The target was a DUF1780 domain-containing protein from Gammaproteobacteria.

Target sequence: MDDYVKSVKQGLEESRKFFGNKNKPARELWVLREFLSYLPVEFDESELSESDQEPNDVFYLGYGFQIKEVLSPSRKRGKEYKDKLGSITENTKPEDFIEQYSPIHIPLSESLPRVASELSRHREEKYSNDTGNIDVLVYLNLSDTTYTNEPVKYSSAEFTLWKSVSLVSNNCAIVLACNEQSNELLSGQIGVLHVKN

Starting minibinder sequence: MSFDKSKYSPEEIKKAEELASEVFNDSSKIYKAVDIVKTEKQLEALLDVLGEEPSKFGIGMDRLMLIMPFIKHMVRNKL

Computed backbone of the complex, before any changes:
């Protein structure tokens, strides 16, 4: 019989490390790969690479992207892992740690104001509002949220200060805006919502 | 720390995707993996399929990573 407590705590530590700084480049590549998987393009895994130069985190076919994760306001990933690690005893069951999953299913337009707000803060704080040459890919990672397959109504004005703004979530992707300098991988996709079932 | 489907046969991937699809509609059904996974390789394939493209199966990466150690334990305890 394997030691239950040791086994699951080790697994949780490994999961926590997945979200740590050392694994950030791998997660950013994963985000770009997820986004690209929605597009109607021939995907070539060998053309993905990490970037070692600002402002880009990752490249695909020589096109660079800055990855920006948007989380729920109250979410503290480290606290979630710490709480689960502290609760595991020989008297707990694995089932007690697999919460009922009841995602909300809403139009993407309801989350876009938050995306715009976080990007505006990011522009001001990190780039001094100088982002016309930066392609940003947002990983919209709100707790237990998925998105309906319906046309997305939004104002592009808050997204046009970047070279381009794209978004990927748990179940959808969209190119929200591109400026004149944007690459053709993105410009043909503006406003087109892609959803996976 | 990476998820990689390329190390499995087409048949193993097809089976893993069938199992993952049961999770897609109701994540409380993740417990069903305990009853239908028969080998360590099937468990590994299931987790790699889910982790490589969790959006296809309706689960977020954060949730998958939080519950994965418990699912692994439940399945392995039954093998």
């Amino acid at each position: 019989m394997d030691d239950y407590v040791k086994s699951v705590k080790q697994g949780l530590e490994e999961s926590r490390k997945f979200f740590g700084n050392k694994n950030k480049p791998a997660r950013e590549l994963w985000v770009l790969r997820e986004f690209l998987s929605y597009l109607p393009v021939e995907f070539d895994e060998s053309e993905l690479s990490e970037s070692d130069q600002e402002p880009n985190d990752v490249f695909y076919l020589g096109y660079g992207f800055q990855i920006k994760e948007v989380l729920s306001p109250s979410r503290k990933r480290g606290k979630e892992y710490k709480d689960k690690l502290g609760s595991i005893t020989e008297n707990t069951k694995p089932e007690d740690f697999i919460e009922q999953y009841s995602p909300i299913h809403i139009p993407l337009s309801e989350s876009l104001p938050r995306v715009a707000s976080e990007l505006s803060r990011h522009r001001e704080e990190k780039y001094s509002n100088d982002t016309g040459n930066i392609d940003v890919l947002v990983y919209l990672n709100l707790s237990d949220t998925t998105y309906t397959n319906e046309p997305v109504k939004y104002s592009s004005a808050e997204f046009t200060l970047w070279k381009s703004v794209s978004l990927v979530s748990n179940n959808c992707a969209i190119v929200l805006a591109c400026n004149e300098q944007s690459n053709e991988l993105l410009s043909g996709q503006i406003g087109v919502l892609h959803v996976k079932n | 720390m990476s998820f990689d489907k390329s190390k499995y046969s087409p048949e193993e991937i097809k089976k893993a995707e069938e199992l993952a699809s049961e999770v897609f509609n109701d994540s409380s059904k993740i417990y069903k993996a305990v009853d239908i996974v028969k080998t360590e390789k099937q468990l590994e394939a299931l987790l790699d399929v889910l982790g490589e493209e969790p959006s296809k199966f309706g689960i977020g990466m954060d949730r998958l990573m939080l519950i994965m150690p418990f699912i692994k334990h439940m399945v392995r305890n039954k093998l």

All structures and binding effects described here came from computation rather than measurement.

## Variant 1: Met65Ser

The takeaway for Met65Ser was that predicted binding deteriorated sharply. Met65, in the binder's fourth helix, had packed against the target's Ser15, Phe18 and Phe19, with its backbone hydrogen-bonded to Ser15. With serine, no reliable pose emerged. A short, polar side chain probably could not cover the aromatic rings as methionine had.

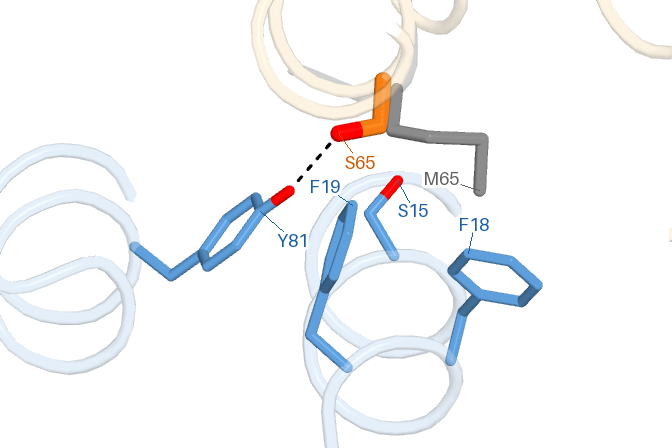
Met65Ser near target Ser15, Phe18 and Phe19, with the old side chain in gray, the new one in orange and target residues in blue. In every panel, a dashed line is a polar contact in that particular model; the description keeps to bonds found in a majority of the models.

## Variant 2: Arg63Glu

After Arg63Glu, the binder was predicted to hold the target more tightly than the starting design did. Arg63, also in the fourth helix, had lain against target Tyr101 and hydrogen-bonded to the backbone of target Glu99. Glutamate only grazed target Ile98, so the local contacts did not explain the gain. Elsewhere, binder Ile30 reached target Pro94, and binder Phe70 traded target Ile88 for Tyr4 and Thr92. This variant became the best design so far.

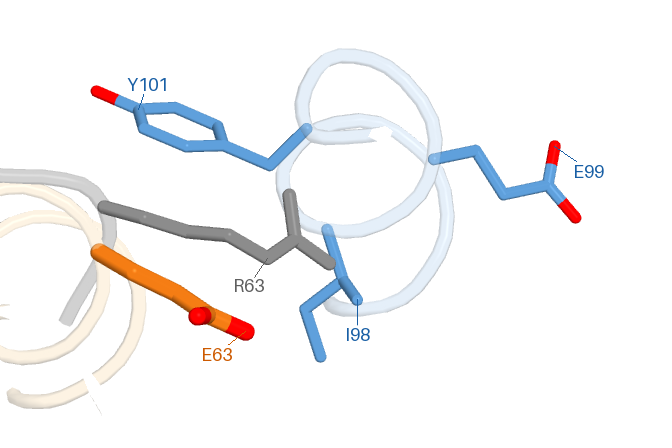
Arg63Glu beside target Ile98, Glu99 and Tyr101.

## Variant 3: Ile30Leu, Leu66Met and Phe70Met

Predicted affinity for the Ile30Leu, Leu66Met and Phe70Met variant fell steeply. Binder position 30, in the second helix, moved from target Pro94 to Ile98, while Met66 kept leucine's partners, target Tyr81 and Lys84. Met70 still touched target Tyr4, Val8, Pro94 and Phe97 but lost Thr92 and Lys93. Giving up the broad ring may have hurt, although no swap could be blamed individually.

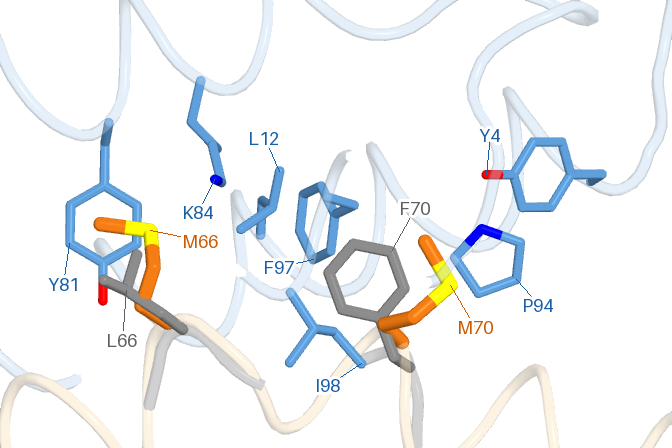
Phe70Met and Leu66Met among target Tyr4, Tyr81, Lys84, Pro94 and Phe97.

## Variant 4: Phe57Leu, Asp62Leu and Glu63Val

Together, Phe57Leu, Asp62Leu and Glu63Val made predicted binding much worse, and the model could not place the binder with confidence. The binder's Phe57, in a loop, and Glu63 had made little steady contact. Its Asp62, however, had formed salt bridges with target Arg75 and Arg77, hydrogen-bonded to Asn141 and touched Phe19. Leucine can form neither kind of bond with its side chain, making that swap the likeliest suspect.

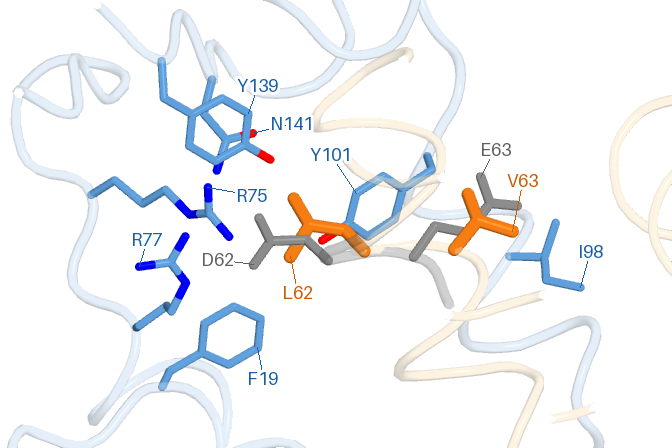
Asp62Leu and Glu63Val, laid onto the earlier design's pose, near target Arg75, Arg77, Ile98 and Asn141.

## Variant 5: Leu66Gln, Phe70Ile and His73Ile

With Leu66Gln, Phe70Ile and His73Ile, all in the fourth helix, the modelled grip was far looser than that of the best design so far. Gln66 only brushed target Tyr81 and Lys84, where leucine had packed. Ile70 left the ring's partners for target Ile98, and Ile73 lost histidine's hydrogen bond to target Ser7. The pose also shifted, so the cost could not be divided among the swaps.

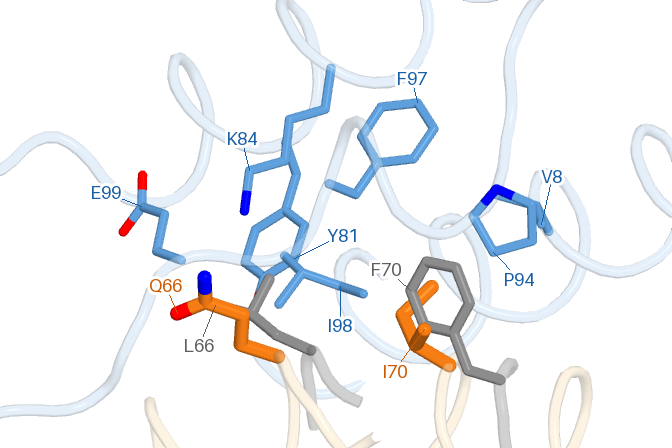
Phe70Ile and Leu66Gln with target Val8, Tyr81, Lys84, Phe97 and Ile98.

## Variant 6: Met61Arg, Asp62Pro and Phe70Met

Computed affinity for the Met61Arg, Asp62Pro and Phe70Met variant dropped a long way, with no dependable pose. Binder Met61 had nestled against target Phe18, Phe19 and Trp30, and arginine brought a charge to that aromatic patch. Proline removed the acid that had paired with the target's arginines, and Met70 again replaced the ring. Any of these could have contributed.

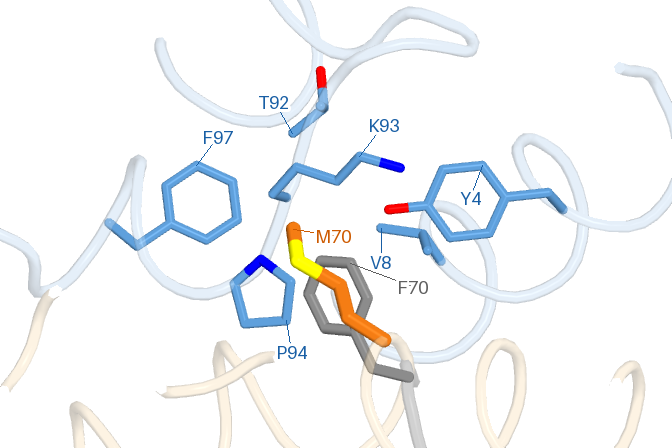
Phe70Met near target Tyr4, Val8, Pro94 and Phe97.

## Variant 7: Met61Ser

The verdict on Met61Ser was a large loss of predicted binding. This swap alone left the binder without a convincing pose. Methionine is long, flexible and nonpolar, well suited to fitting among the target's Phe18, Phe19 and Trp30, and serine was presumably too small and polar to stand in for it.

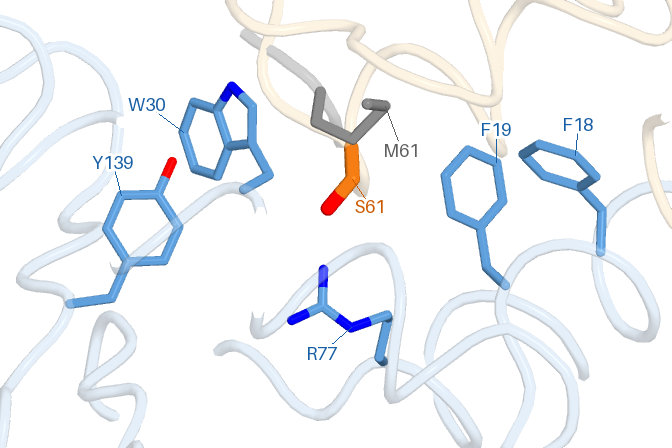
Met61Ser facing target Phe18, Phe19 and Trp30.

## Variant 8: Asp62His

After Asp62His, the binder was expected to hold on much more loosely than the best design so far. Histidine hydrogen-bonded to target Arg75 and Glu80 and packed against Arg77, but aspartate's salt bridges and its bond to target Asn141 were gone. Neutral hydrogen bonds apparently made a poor substitute for a compact negative charge beside the arginines.

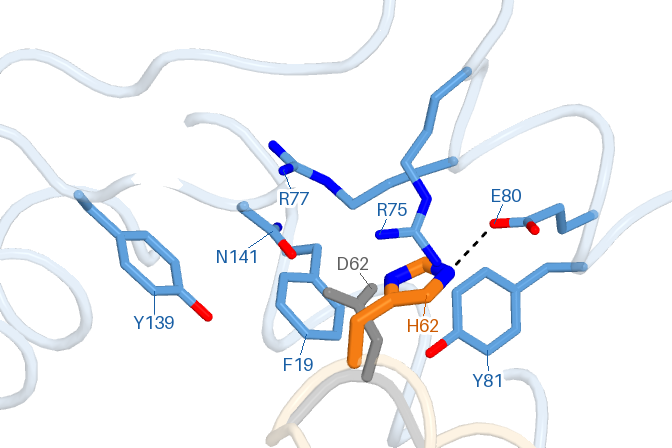
Asp62His with target Arg75, Arg77, Glu80 and Asn141.

## Variant 9: Phe70Thr

Predicted affinity for the Phe70Thr variant went far down. Threonine hydrogen-bonded to target Tyr4 and still touched Pro94, but it no longer reached Val8, Thr92, Lys93 or Phe97. Binder Lys72 also lost its salt bridge to target Glu14. The new hydrogen bond seemingly could not repay the loss of broad nonpolar packing.

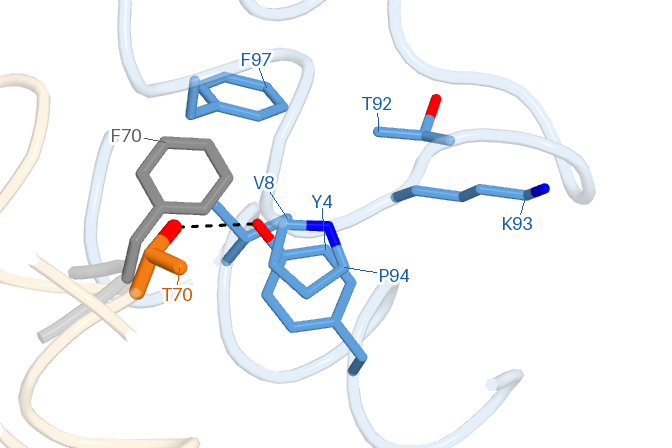
Phe70Thr among target Tyr4, Val8, Thr92, Lys93, Pro94 and Phe97.

## Variant 10: Asp62Leu

The takeaway for Asp62Leu alone was that modelled binding deteriorated badly. No trustworthy pose remained, so this swap was enough to reproduce the result of variant 4. Leucine branches much as aspartate does but carries no charge, suggesting, as histidine had, that target Arg75 and Arg77 favored an acidic partner.

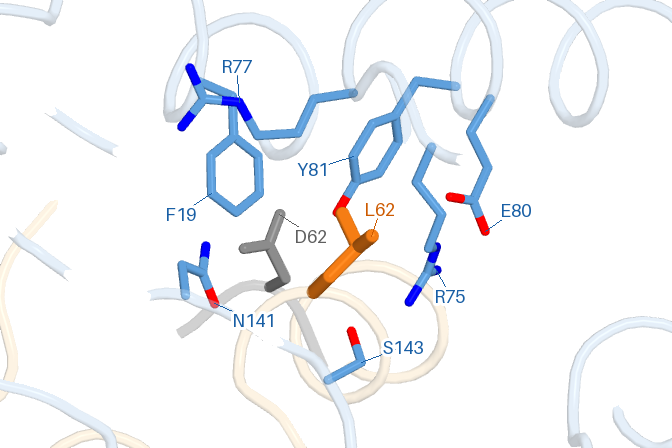
Asp62Leu near target Phe19, Arg75, Arg77 and Asn141.

## Variant 11: Ile67Asp

With Ile67Asp, the predicted hold was far weaker than that of the best design so far, and the binder's placement became uncertain. Ile67, in the fourth helix, had rested against target Ile98. That contact looked modest, but burying a carboxylate against a hydrocarbon side chain is costly, which may explain the size of the loss.

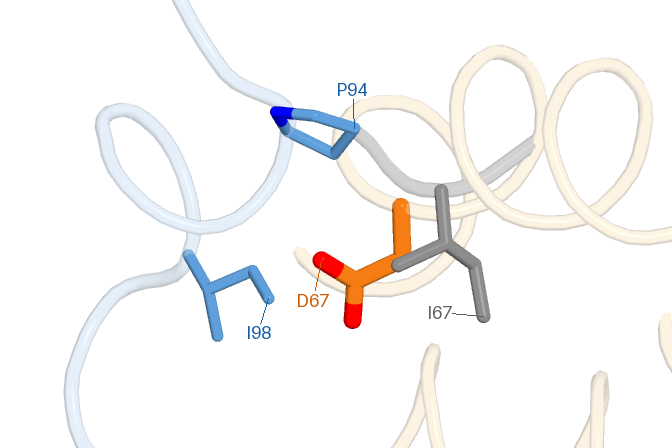
Ile67Asp beside target Pro94 and Ile98.

## Variant 12: Pro69Ile

Expected affinity for the Pro69Ile variant went down, though less severely. Binder Pro69 had sat against Val8, Gly11 and Leu12 on a target helix. Isoleucine kept Gly11 but otherwise touched Ser15, while binder Met65 lost its packing and backbone hydrogen bond to that serine. The branched, nonpolar side chain may have fitted awkwardly where the helices met.

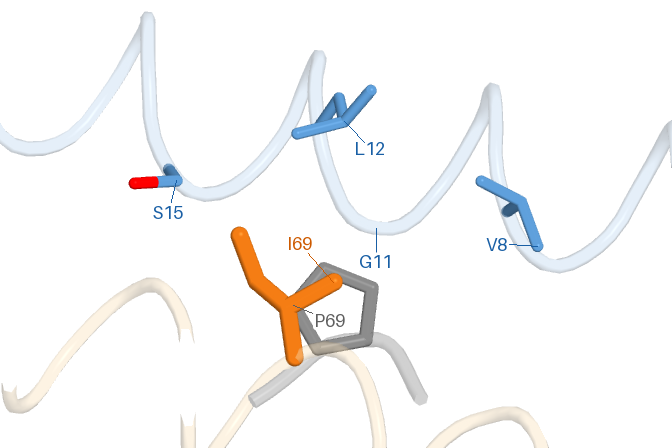
Pro69Ile against target Val8, Gly11, Leu12 and Ser15.

## Variant 13: Glu52Tyr, Glu53Lys and Lys56Gln

The combination of Glu52Tyr, Glu53Lys and Lys56Gln greatly weakened predicted binding and gave no reliable pose. Binder Glu52, in the third helix, had hydrogen-bonded through its backbone to target Trp30. In the following loop, Glu53 had formed a salt bridge with target Lys196, which Lys56 merely skimmed. Reversing the charge at 53 could have turned attraction into repulsion, but that swap was not tested alone.

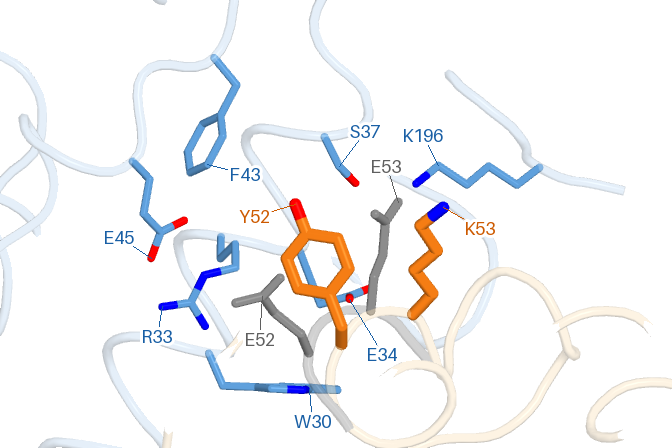
Glu52Tyr and Glu53Lys near target Trp30, Glu45 and Lys196.

## Variant 14: Phe70Val

After Phe70Val, the binder was computed to cling much less tightly than the best design so far. Valine kept target Val8, Pro94 and Phe97 but lost Tyr4, Thr92 and Lys93, and binder Lys72 again parted from target Glu14. Since nonpolar valine fared poorly just as threonine had, the site probably called for the size and shape of a ring as well as hydrophobicity.

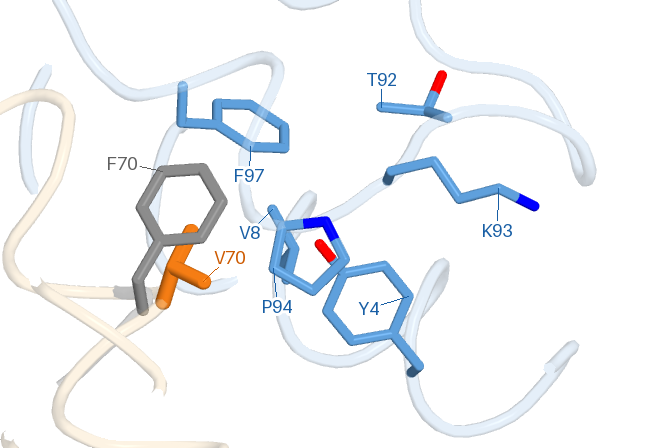
Phe70Val among target Tyr4, Val8, Thr92, Lys93, Pro94 and Phe97.

## Variant 15: Ser27Pro, Glu63Arg and Pro69Asn

Predicted affinity for the Ser27Pro, Glu63Arg and Pro69Asn variant went up. Ser27, in the binder's second helix, had lacked a steady partner, whereas proline packed against target Ile98 and Gln100. The restored Arg63 regained target Tyr101 and the Glu99 backbone, and also packed on Ile98. Asn69 gave up target Val8 and Leu12 but lay against Gly11 and Glu14 and hydrogen-bonded to Ser15, a bond that isoleucine's side chain could not have made.

The pose shifted too, and no single swap could take the credit, particularly as removing Arg63 had earlier helped the prediction. This variant became the best design so far, carrying all three swaps forward.

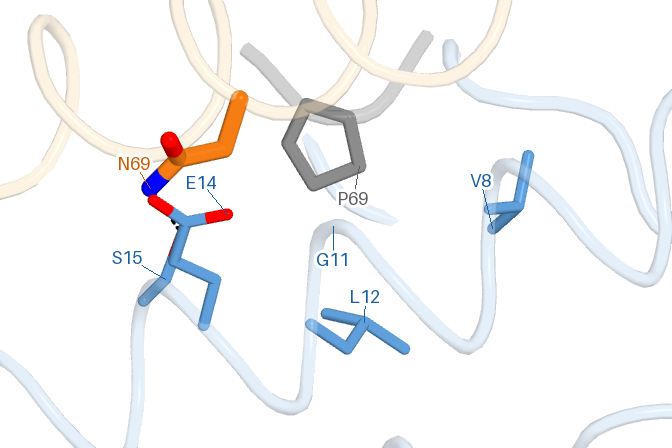
Pro69Asn against target Val8, Gly11, Leu12, Glu14 and Ser15.

## Variant 16: Ser55Asp, Arg63Glu and Asn77Arg

The upshot of Ser55Asp, Arg63Glu and Asn77Arg was that predicted binding held about steady. In the binder's loop, Asp55 gained a hydrogen bond to target Tyr38 and a salt bridge to Lys196, but binder Glu53 lost its own bridge to that lysine. Aspartate also put a like charge beside target Glu34, serine's former hydrogen-bond partner. Glu63 again made only glancing contacts, while Arg77, in the binder's fourth helix, kept a bond to target Gln10 and exchanged Ser7 for the Asp3 backbone. Gains and losses may have cancelled, and the swaps were not kept.

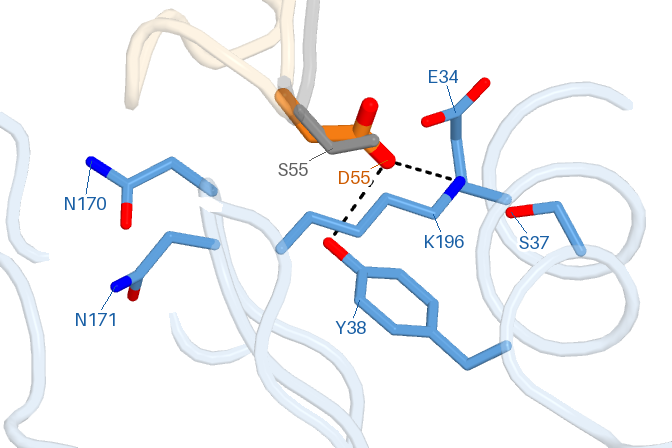
Ser55Asp near target Glu34, Tyr38 and Lys196.

## What the predictions favored

Variant 15 was the best overall, with much stronger predicted binding than the start and a confidently modelled interface. Because position 63 had returned to arginine, it differed from the start only by Ser27Pro and Pro69Asn.

Final binder sequence: MSFDKSKYSPEEIKKAEELASEVFNDPSKIYKAVDIVKTEKQLEALLDVLGEEPSKFGIGMDRLMLIMNFIKHMVRNKL

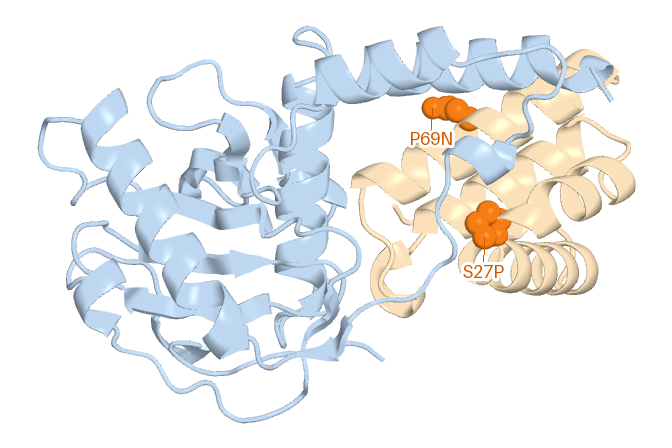
The final complex, with the target in pale blue, the binder in pale orange and side chains that differ from the start as orange spheres.

The binder's fourth helix carried most of the interface. The predictions favored long nonpolar side chains at Met61 and Met65 against the target's Phe18 and Phe19, and an acid at Asp62 facing target Arg75 and Arg77. They also favored a nonpolar Ile67 against target Ile98, and a large ring at Phe70 among target Val8, Leu12, Pro94 and Phe97.

Support was less direct for binder Pro27 against target Ile98 and Gln100, Asn69 bonded to target Ser15, and Glu53 paired with target Lys196, since these were only tested alongside other swaps. Binder position 63 accommodated either arginine or glutamate, depending on context.

The binder changes to avoid, according to the predictions, were small polar residues at 61 or 65, loss of the negative charge at 62, an acid at 67, isoleucine at 69 and a small side chain in place of the ring at 70.